Substitutions in a nanobody against an archaeal four helix bundle

The nanobody covers a largely helical, arginine-rich surface on a four helix bundle protein from Candidatus Woesearchaeota archaeon. This surface brings together the start of the chain, a turn near its middle and the C-terminal helix. All structures and binding effects described here are computed, not measured.

Target sequence: MAQNYKQLRIWKRSFELALKVYKITAKFPKSEKYNLTAQIRRAATSISTNIAEGASRHTARDFIRFLHQSYGSLKEAENLLLLSKELKYLLVKDFQPLQKEIDEIARMIYRFIERIKG

Starting nanobody: QVQLVESGGGLVQAGDSLRLACAASGITDDDYIMGWFRQAPGKEREYIARIHTVVGFTYYADSVKGRYTISRDNAKNTAYLQMNSLKPEDTANYYCAAALDDDDYLGENMFKYWGQGTQVTVSS

Co-folded model of the target and the binder:
Amino acid sequence: MAQNYKQLRIWKRSFELALKVYKITAKFPKSEKYNLTAQIRRAATSISTNIAEGASRHTARDFIRFLHQSYGSLKEAENLLLLSKELKYLLVKDFQPLQKEIDEIARMIYRFIERIKG
Amino acid sequence: QVQLVESGGGLVQAGDSLRLACAASGITDDDYIMGWFRQAPGKEREYIARIHTVVGFTYYADSVKGRYTISRDNAKNTAYLQMNSLKPEDTANYYCAAALDDDDYLGENMFKYWGQGTQVTVSS
Repeated sequence: MAQNYKQLRIWKRSFELALKVYKITAKFPKSEKYNLTAQIRRAATSISTNIAEGASRHTARDFIRFLHQSYGSLKEAENLLLLSKELKYLLVKDFQPLQKEIDEIARMIYRFIERIKG
Repeated sequence: QVQLVESGGGLVQAGDSLRLACAASGITDDDYIMGWFRQAPGKEREYIARIHTVVGFTYYADSVKGRYTISRDNAKNTAYLQMNSLKPEDTANYYCAAALDDDDYLGENMFKYWGQGTQVTVSS
């Protein structure tokens, strides 16, 4: 029986991060619409998408594979947001809360993986 | 404010079954781990089972694997430990414990919240 992934804190926080990323990147230059903006948004949505898909799997091993993919997407989003700050598309004051949230989500995913290992 | 209350312990004979319950209160989120430990007289506490309340993944110690089943009732916020084919060496004080997402502890140390224990005695 598939579990309700919406009850997982790692999903809730990752989904909210994706919403913030969409809002922040809406201000990016139009020249980046099909480049940096698209890349960041794809990475950000993949974080929660992989959690949701993994939660439907029947084994912890399968779920852990998706959690590793989610973690990879989280780091991709972090890297591209850092690049966006250095290119001056994103102010430091807008970047710092995102960085903090990304760090917290990364630790939550790691802890979740370690706690479901058997 | 978090409280865990065990019930269902008692005196049984070898080969009998017994079902323990752990009712949790004061937990504001369904995303946590419920575990069972036991401590026999003169021995260290043994980590015997756990279940993740959302995804339902379980762990069992080799000493109880195949004989014990952990389950949960999310509507009652209660975890159960079904103990079958009980042996005198299963005699112990049984504790439920919960691991919430409020610290970085891992492994058996992840369990910060504990019940008072319920005694199970298995006679020959």

Residues are numbered sequentially along each chain, not by an antibody scheme. Every substitution is in the binder, and each round builds on the best design so far and is compared with it.

Round 1. If you make L100W in CDR3, predicted binding goes down. Leu100 holds target Arg115 through a backbone hydrogen bond, which tryptophan keeps without adding a contact of its own. Binder Asp30 and Tyr105 lose hydrogen bonds to target Gln7 and Arg115, suggesting that the bulky ring unsettles the surrounding loops. Leucine stays.

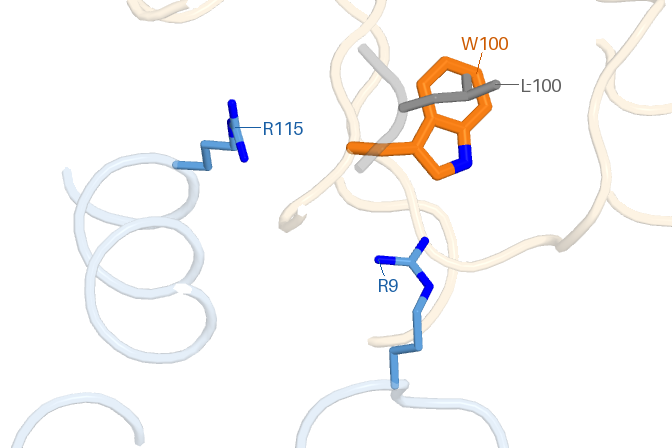
L100W beside target Arg9 and Arg115, with the old side chain in gray, the new one in orange and target residues in blue. Throughout, dashed lines are the polar contacts of just the one model drawn; the text follows the consensus of the predictions, so the two can differ.

Round 2. If D31W is introduced in CDR1, the computed verdict is severe impairment. Asp31 lies against target Leu8 and Arg9 and forms hydrogen bonds with Arg9 that involve the backbone. With tryptophan, the complex cannot be placed reliably at all. A large ring probably cannot stand in for a small polar group fitted so closely to the target, and aspartate stays.

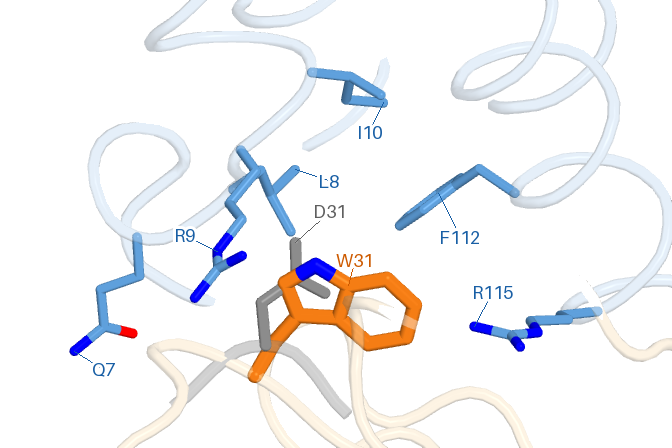
D31W with nearby target residues, including Gln7, Leu8, Arg9 and Phe112.

Round 3. I33W in CDR1, compared with the best design so far, produces tighter predicted binding. Ile33 rests against target Arg115 alone, whereas tryptophan also reaches Ile116. Binder Tyr59 now joins the interface, touching Ile116 and hydrogen bonding to its backbone, although binder Arg50 gives up its packing there. The broad indole seems well suited to covering an arginine and its hydrophobic neighbor together. I33W is carried forward.

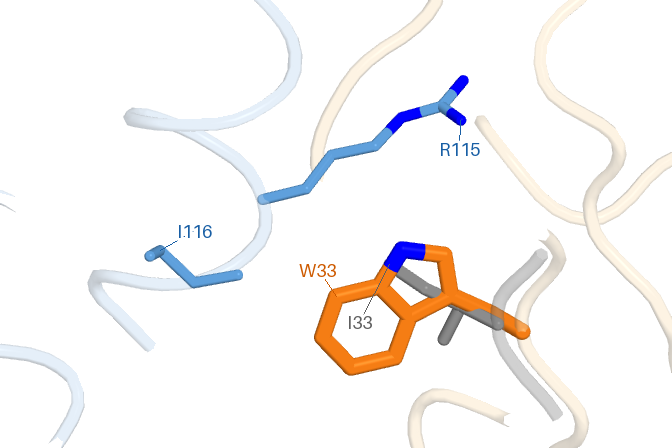
I33W with target Arg115 and Ile116.

Round 4. What happens to modelled binding with D29Y in CDR1 is that it goes up. Asp29 forms salt bridges with target Arg9 and Lys12, and tyrosine gives these up, keeping only the packing against Arg9. Meanwhile binder Asp31 gains a salt bridge to Arg9, and the backbone of Leu100 switches its hydrogen bond from Arg115 to Arg9. The benefit may come from this reorganization around Arg9, with tyrosine supporting the arginine while Asp31 pairs with its charge. D29Y is carried forward.

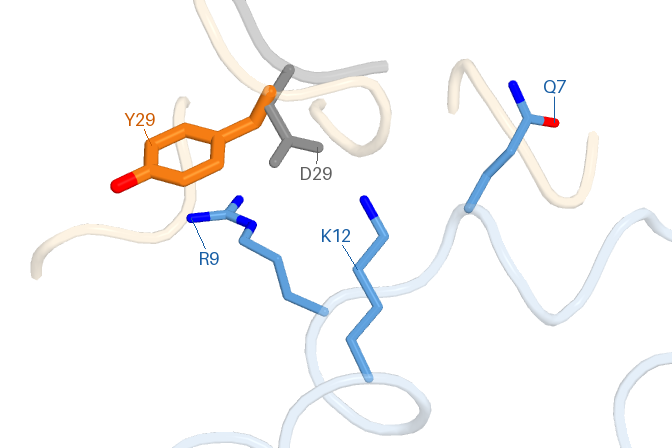
D29Y with target Gln7, Arg9 and Lys12.

Round 5. Y29R is predicted to be unfavorable for binding. The new arginine still leans on target Arg9, but it brings like charges close together. Binder Asp101 gains a salt bridge to Arg9, while binder Tyr59 loses its hold on Ile116 and Gly118. Repulsion on an already positive surface is a likely cause, and tyrosine stays.

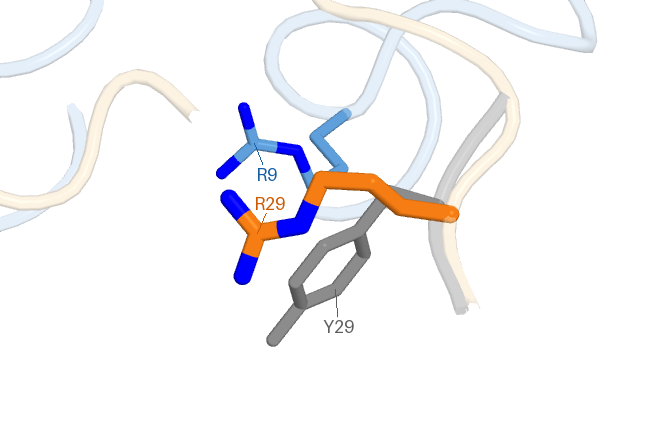
Y29R next to target Arg9.

Round 6. If you make D31L, expected binding drops sharply. Leucine keeps no stable contact with the target, so the salt bridge, hydrogen bonds and packing of Asp31 all go. Binder Tyr29, Asp30 and Val55 also come away from target Arg9, Gln7 and Leu8. Leucine is much closer to aspartate in size than tryptophan is, which suggests that polar chemistry matters here as well as fit. Aspartate stays.

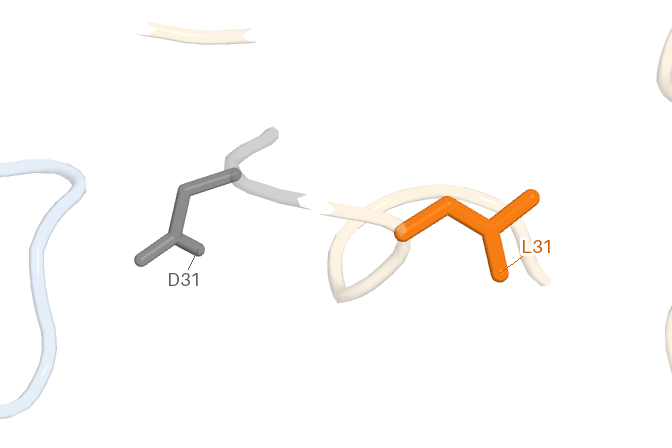
D31L, with the old binder laid onto the new pose and no target residue close enough to be drawn.

Round 7. If D30Q in CDR1 and L106N in CDR3 are introduced together, the predicted verdict is essentially no change. Gln30 lies against target Gln7 just as aspartate does. Asn106 drops the contact that leucine makes with target Glu114, and binder Asp103 and Tyr105 lose their bonds to Arg115. Both positions may be tolerant, though opposing effects could also cancel. Neither substitution is kept.

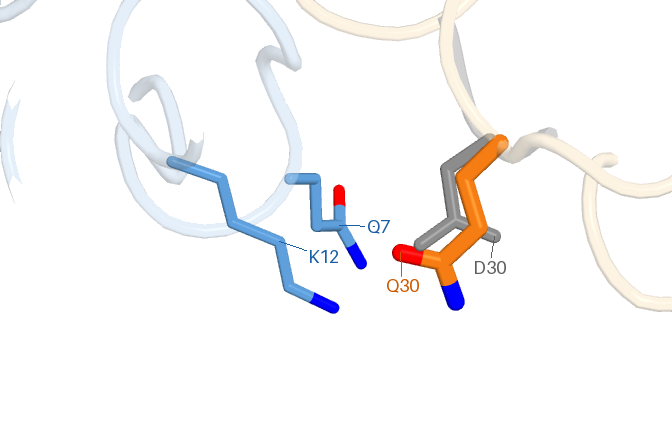
D30Q with target Gln7 and Lys12.

Round 8. Y29F with D103L in CDR3, set against the best design so far, produces much looser predicted binding. Phenylalanine does not keep tyrosine's contact with target Arg9. Leu103 preserves a backbone hydrogen bond to Arg111 but cannot form aspartate's salt bridge with Arg115. Binder Asp101 also loses its salt bridge to Arg111, and Tyr59 leaves Ile116. The missing hydroxyl, the missing charge or both could be responsible, and the pair is discarded.

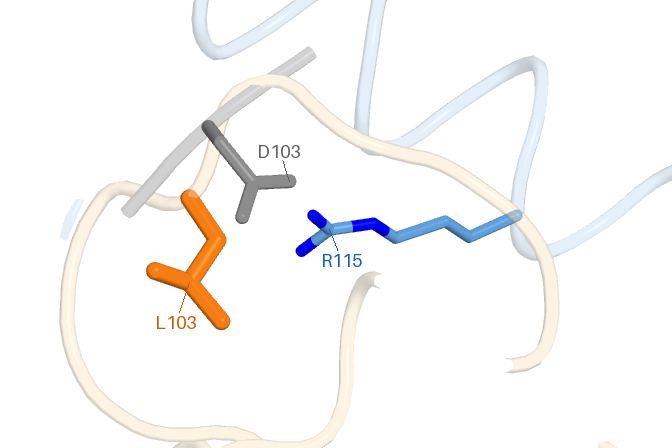
D103L beside target Arg115.

Round 9. What happens to computed binding with Y29S is that it goes down. Serine only grazes target Arg9, and binder Val55 loses contact with Phe112. A new salt bridge from binder Asp101 to Arg9 does not appear to compensate. Serine has a hydroxyl but lacks tyrosine's ring and reach, so a hydroxyl alone seems insufficient. Tyrosine stays.

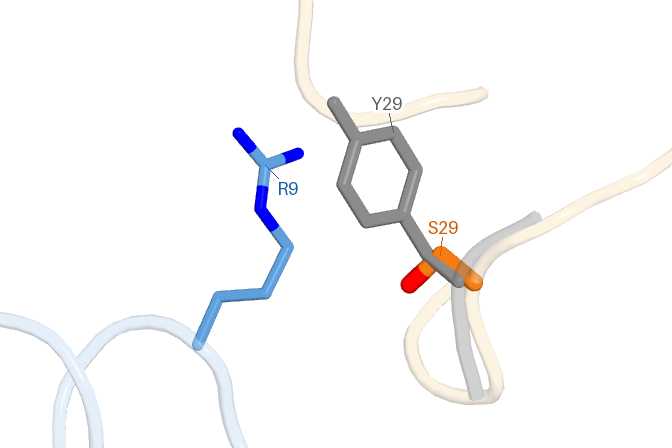
Y29S next to target Arg9.

Round 10. Y59Q in CDR2 is unfavorable for modelled binding. Tyr59 both hydrogen bonds to the backbone of target Ile116 and covers Ile116 and Gly118. Glutamine bonds to the backbones of Ile116 and Lys117 but provides none of that packing. The tip of this helix apparently rewards close cover from the ring more than additional hydrogen bonding. Tyrosine stays.

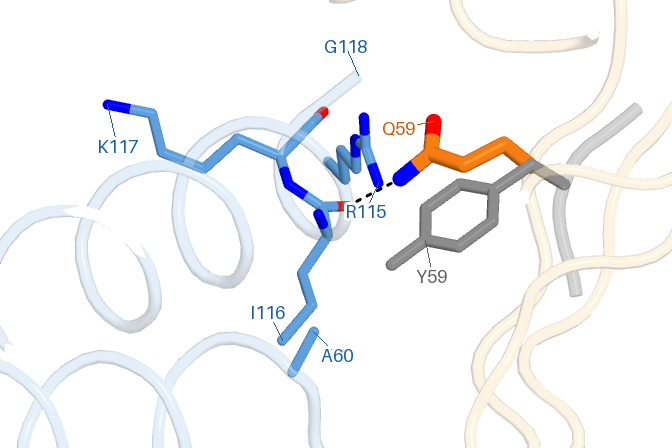
Y59Q among target residues including Ile116, Lys117 and Gly118.

Round 11. If you make F57S in CDR2, predicted binding falls steeply. Phe57 nestles among target Thr59, Ala60, Phe63 and Ile116, bridging the middle of the chain and the C-terminal helix. Serine makes only a glancing contact with Ile116, and binder Tyr59 detaches as well. A small polar side chain presumably leaves this hydrophobic patch unfilled and the nearby tyrosine unsupported. Phenylalanine stays.

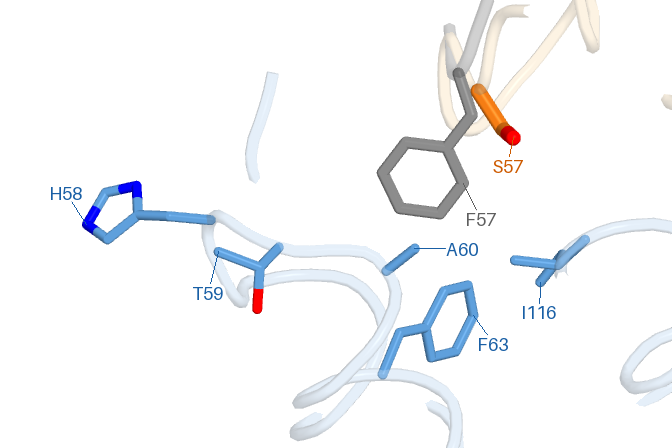
F57S with target His58, Thr59, Ala60, Phe63 and Ile116.

Round 12. If D104E and N109D are introduced in CDR3, the computed verdict is improvement. Binder Asp104 pairs with target Arg111, while the longer glutamate pairs with Arg107, despite coming close to the like charge of the target's own Glu104. Position 109 has no lasting target contact before or after, and binder Asp103 and Tyr105 lose their bonds to Arg115. Reaching another arginine may help, as may extra negative charge near a positive surface, but neither substitution is tested alone. Both are carried forward.

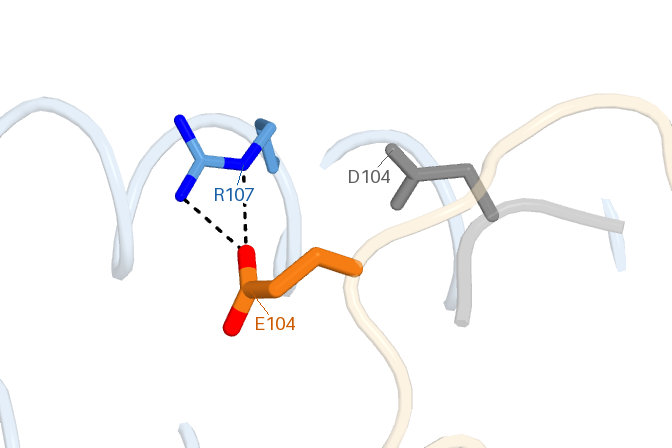
D104E with target Arg107, the old binder laid onto the new pose.

Round 13. D31N, compared with the best design so far, produces far looser predicted binding. Asparagine nearly matches aspartate in shape and can still hydrogen bond, but it cannot form the salt bridge to target Arg9, and no trustworthy arrangement of the complex emerges. Together with the tryptophan and leucine results, this points to a need for the carboxylate itself. Aspartate stays.

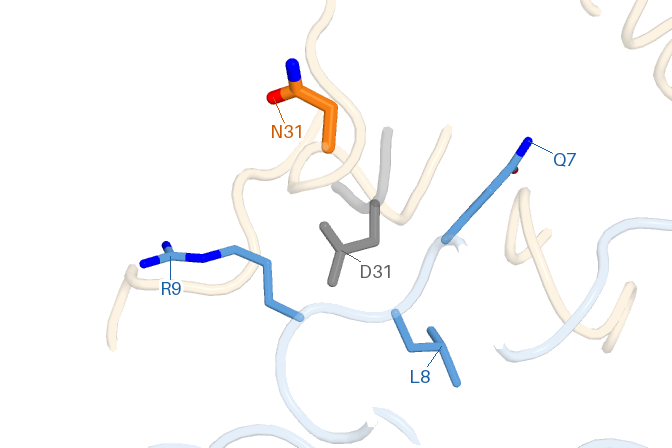
D31N with target Gln7, Leu8 and Arg9.

Round 14. What happens to expected binding with W33I is that it goes down a long way. The original isoleucine still touches target Arg115 but falls short of Ile116, and binder Tyr59 loses its packing and hydrogen bond there. This mirrors round 3 and supports the idea that Trp33 both covers Ile116 and helps seat Tyr59. Tryptophan stays.

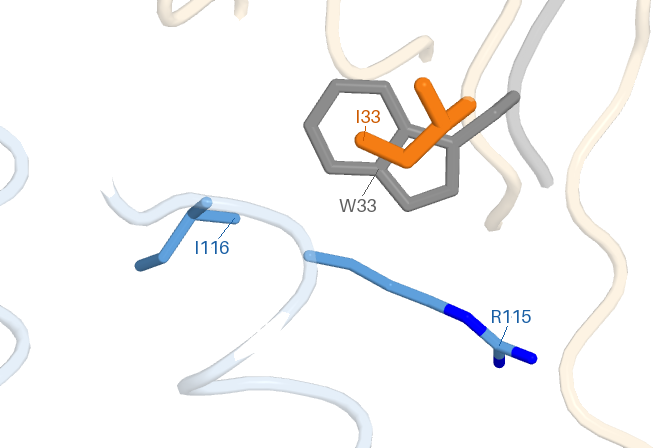
W33I with target Arg115 and Ile116.

Round 15. Y59H together with L100Y is predicted to be strongly unfavorable for binding. His59 touches target Gly118 but loses tyrosine's packing and hydrogen bond at Ile116. The backbone of position 100 moves its hydrogen bond from Arg9 to Arg115, and binder Asp101 loses its salt bridge to Arg111. Earlier single substitutions at both positions also lower predicted binding, so either could contribute. Neither is kept.

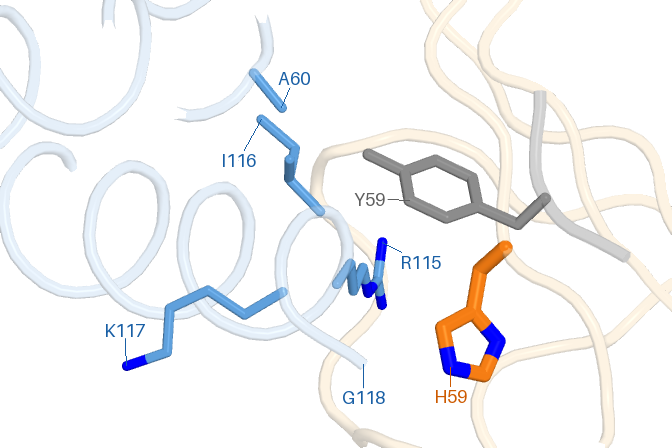
Y59H among target residues including Arg115, Ile116 and Gly118.

The best design overall comes from round 12 and carries D29Y, I33W, D104E and N109D. It is predicted to bind far better than the starting nanobody, and its interface is modelled with confidence.

Final nanobody: QVQLVESGGGLVQAGDSLRLACAASGITYDDYWMGWFRQAPGKEREYIARIHTVVGFTYYADSVKGRYTISRDNAKNTAYLQMNSLKPEDTANYYCAAALDDDEYLGEDMFKYWGQGTQVTVSS

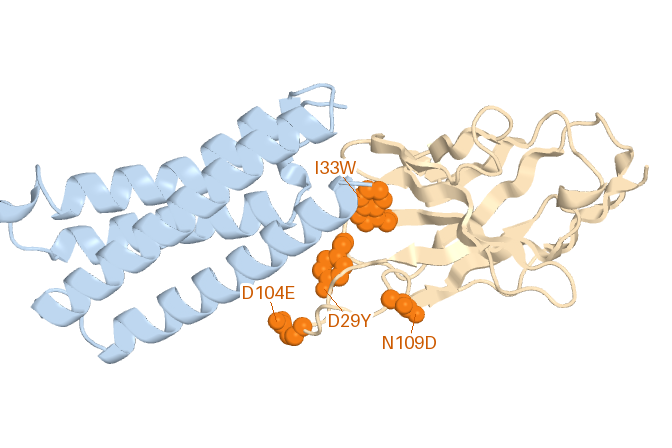
The whole final complex, with the target in pale blue, the binder in pale orange and the side chains that differ from the start as orange spheres.

Around target Arg9, the predictions favor aspartate at binder position 31, where every replacement tried is very costly, and tyrosine at 29, which does better than aspartate, arginine or serine. Around target Ile116, they favor aromatic side chains: Trp33 spanning Arg115 and Ile116, Phe57 filling the patch beside Ala60 and Phe63, and Tyr59 combining packing with a hydrogen bond to the target backbone. Binder His52, Val54 and Val55 add contacts around target Leu8 and Phe112, though they are never varied.

Along the C-terminal helix, the favored design has an acidic CDR3, with Asp101, Asp103 and Glu104 meeting target Arg107, Arg111 and Arg115. The evidence for these individual positions is weaker, since 103 and 104 change only alongside other substitutions and 101 is untested. The predictions argue against removing the charge at 31, placing a positive side chain at 29, shrinking the aromatics at 33, 57 or 59, and putting a bulky ring at 100.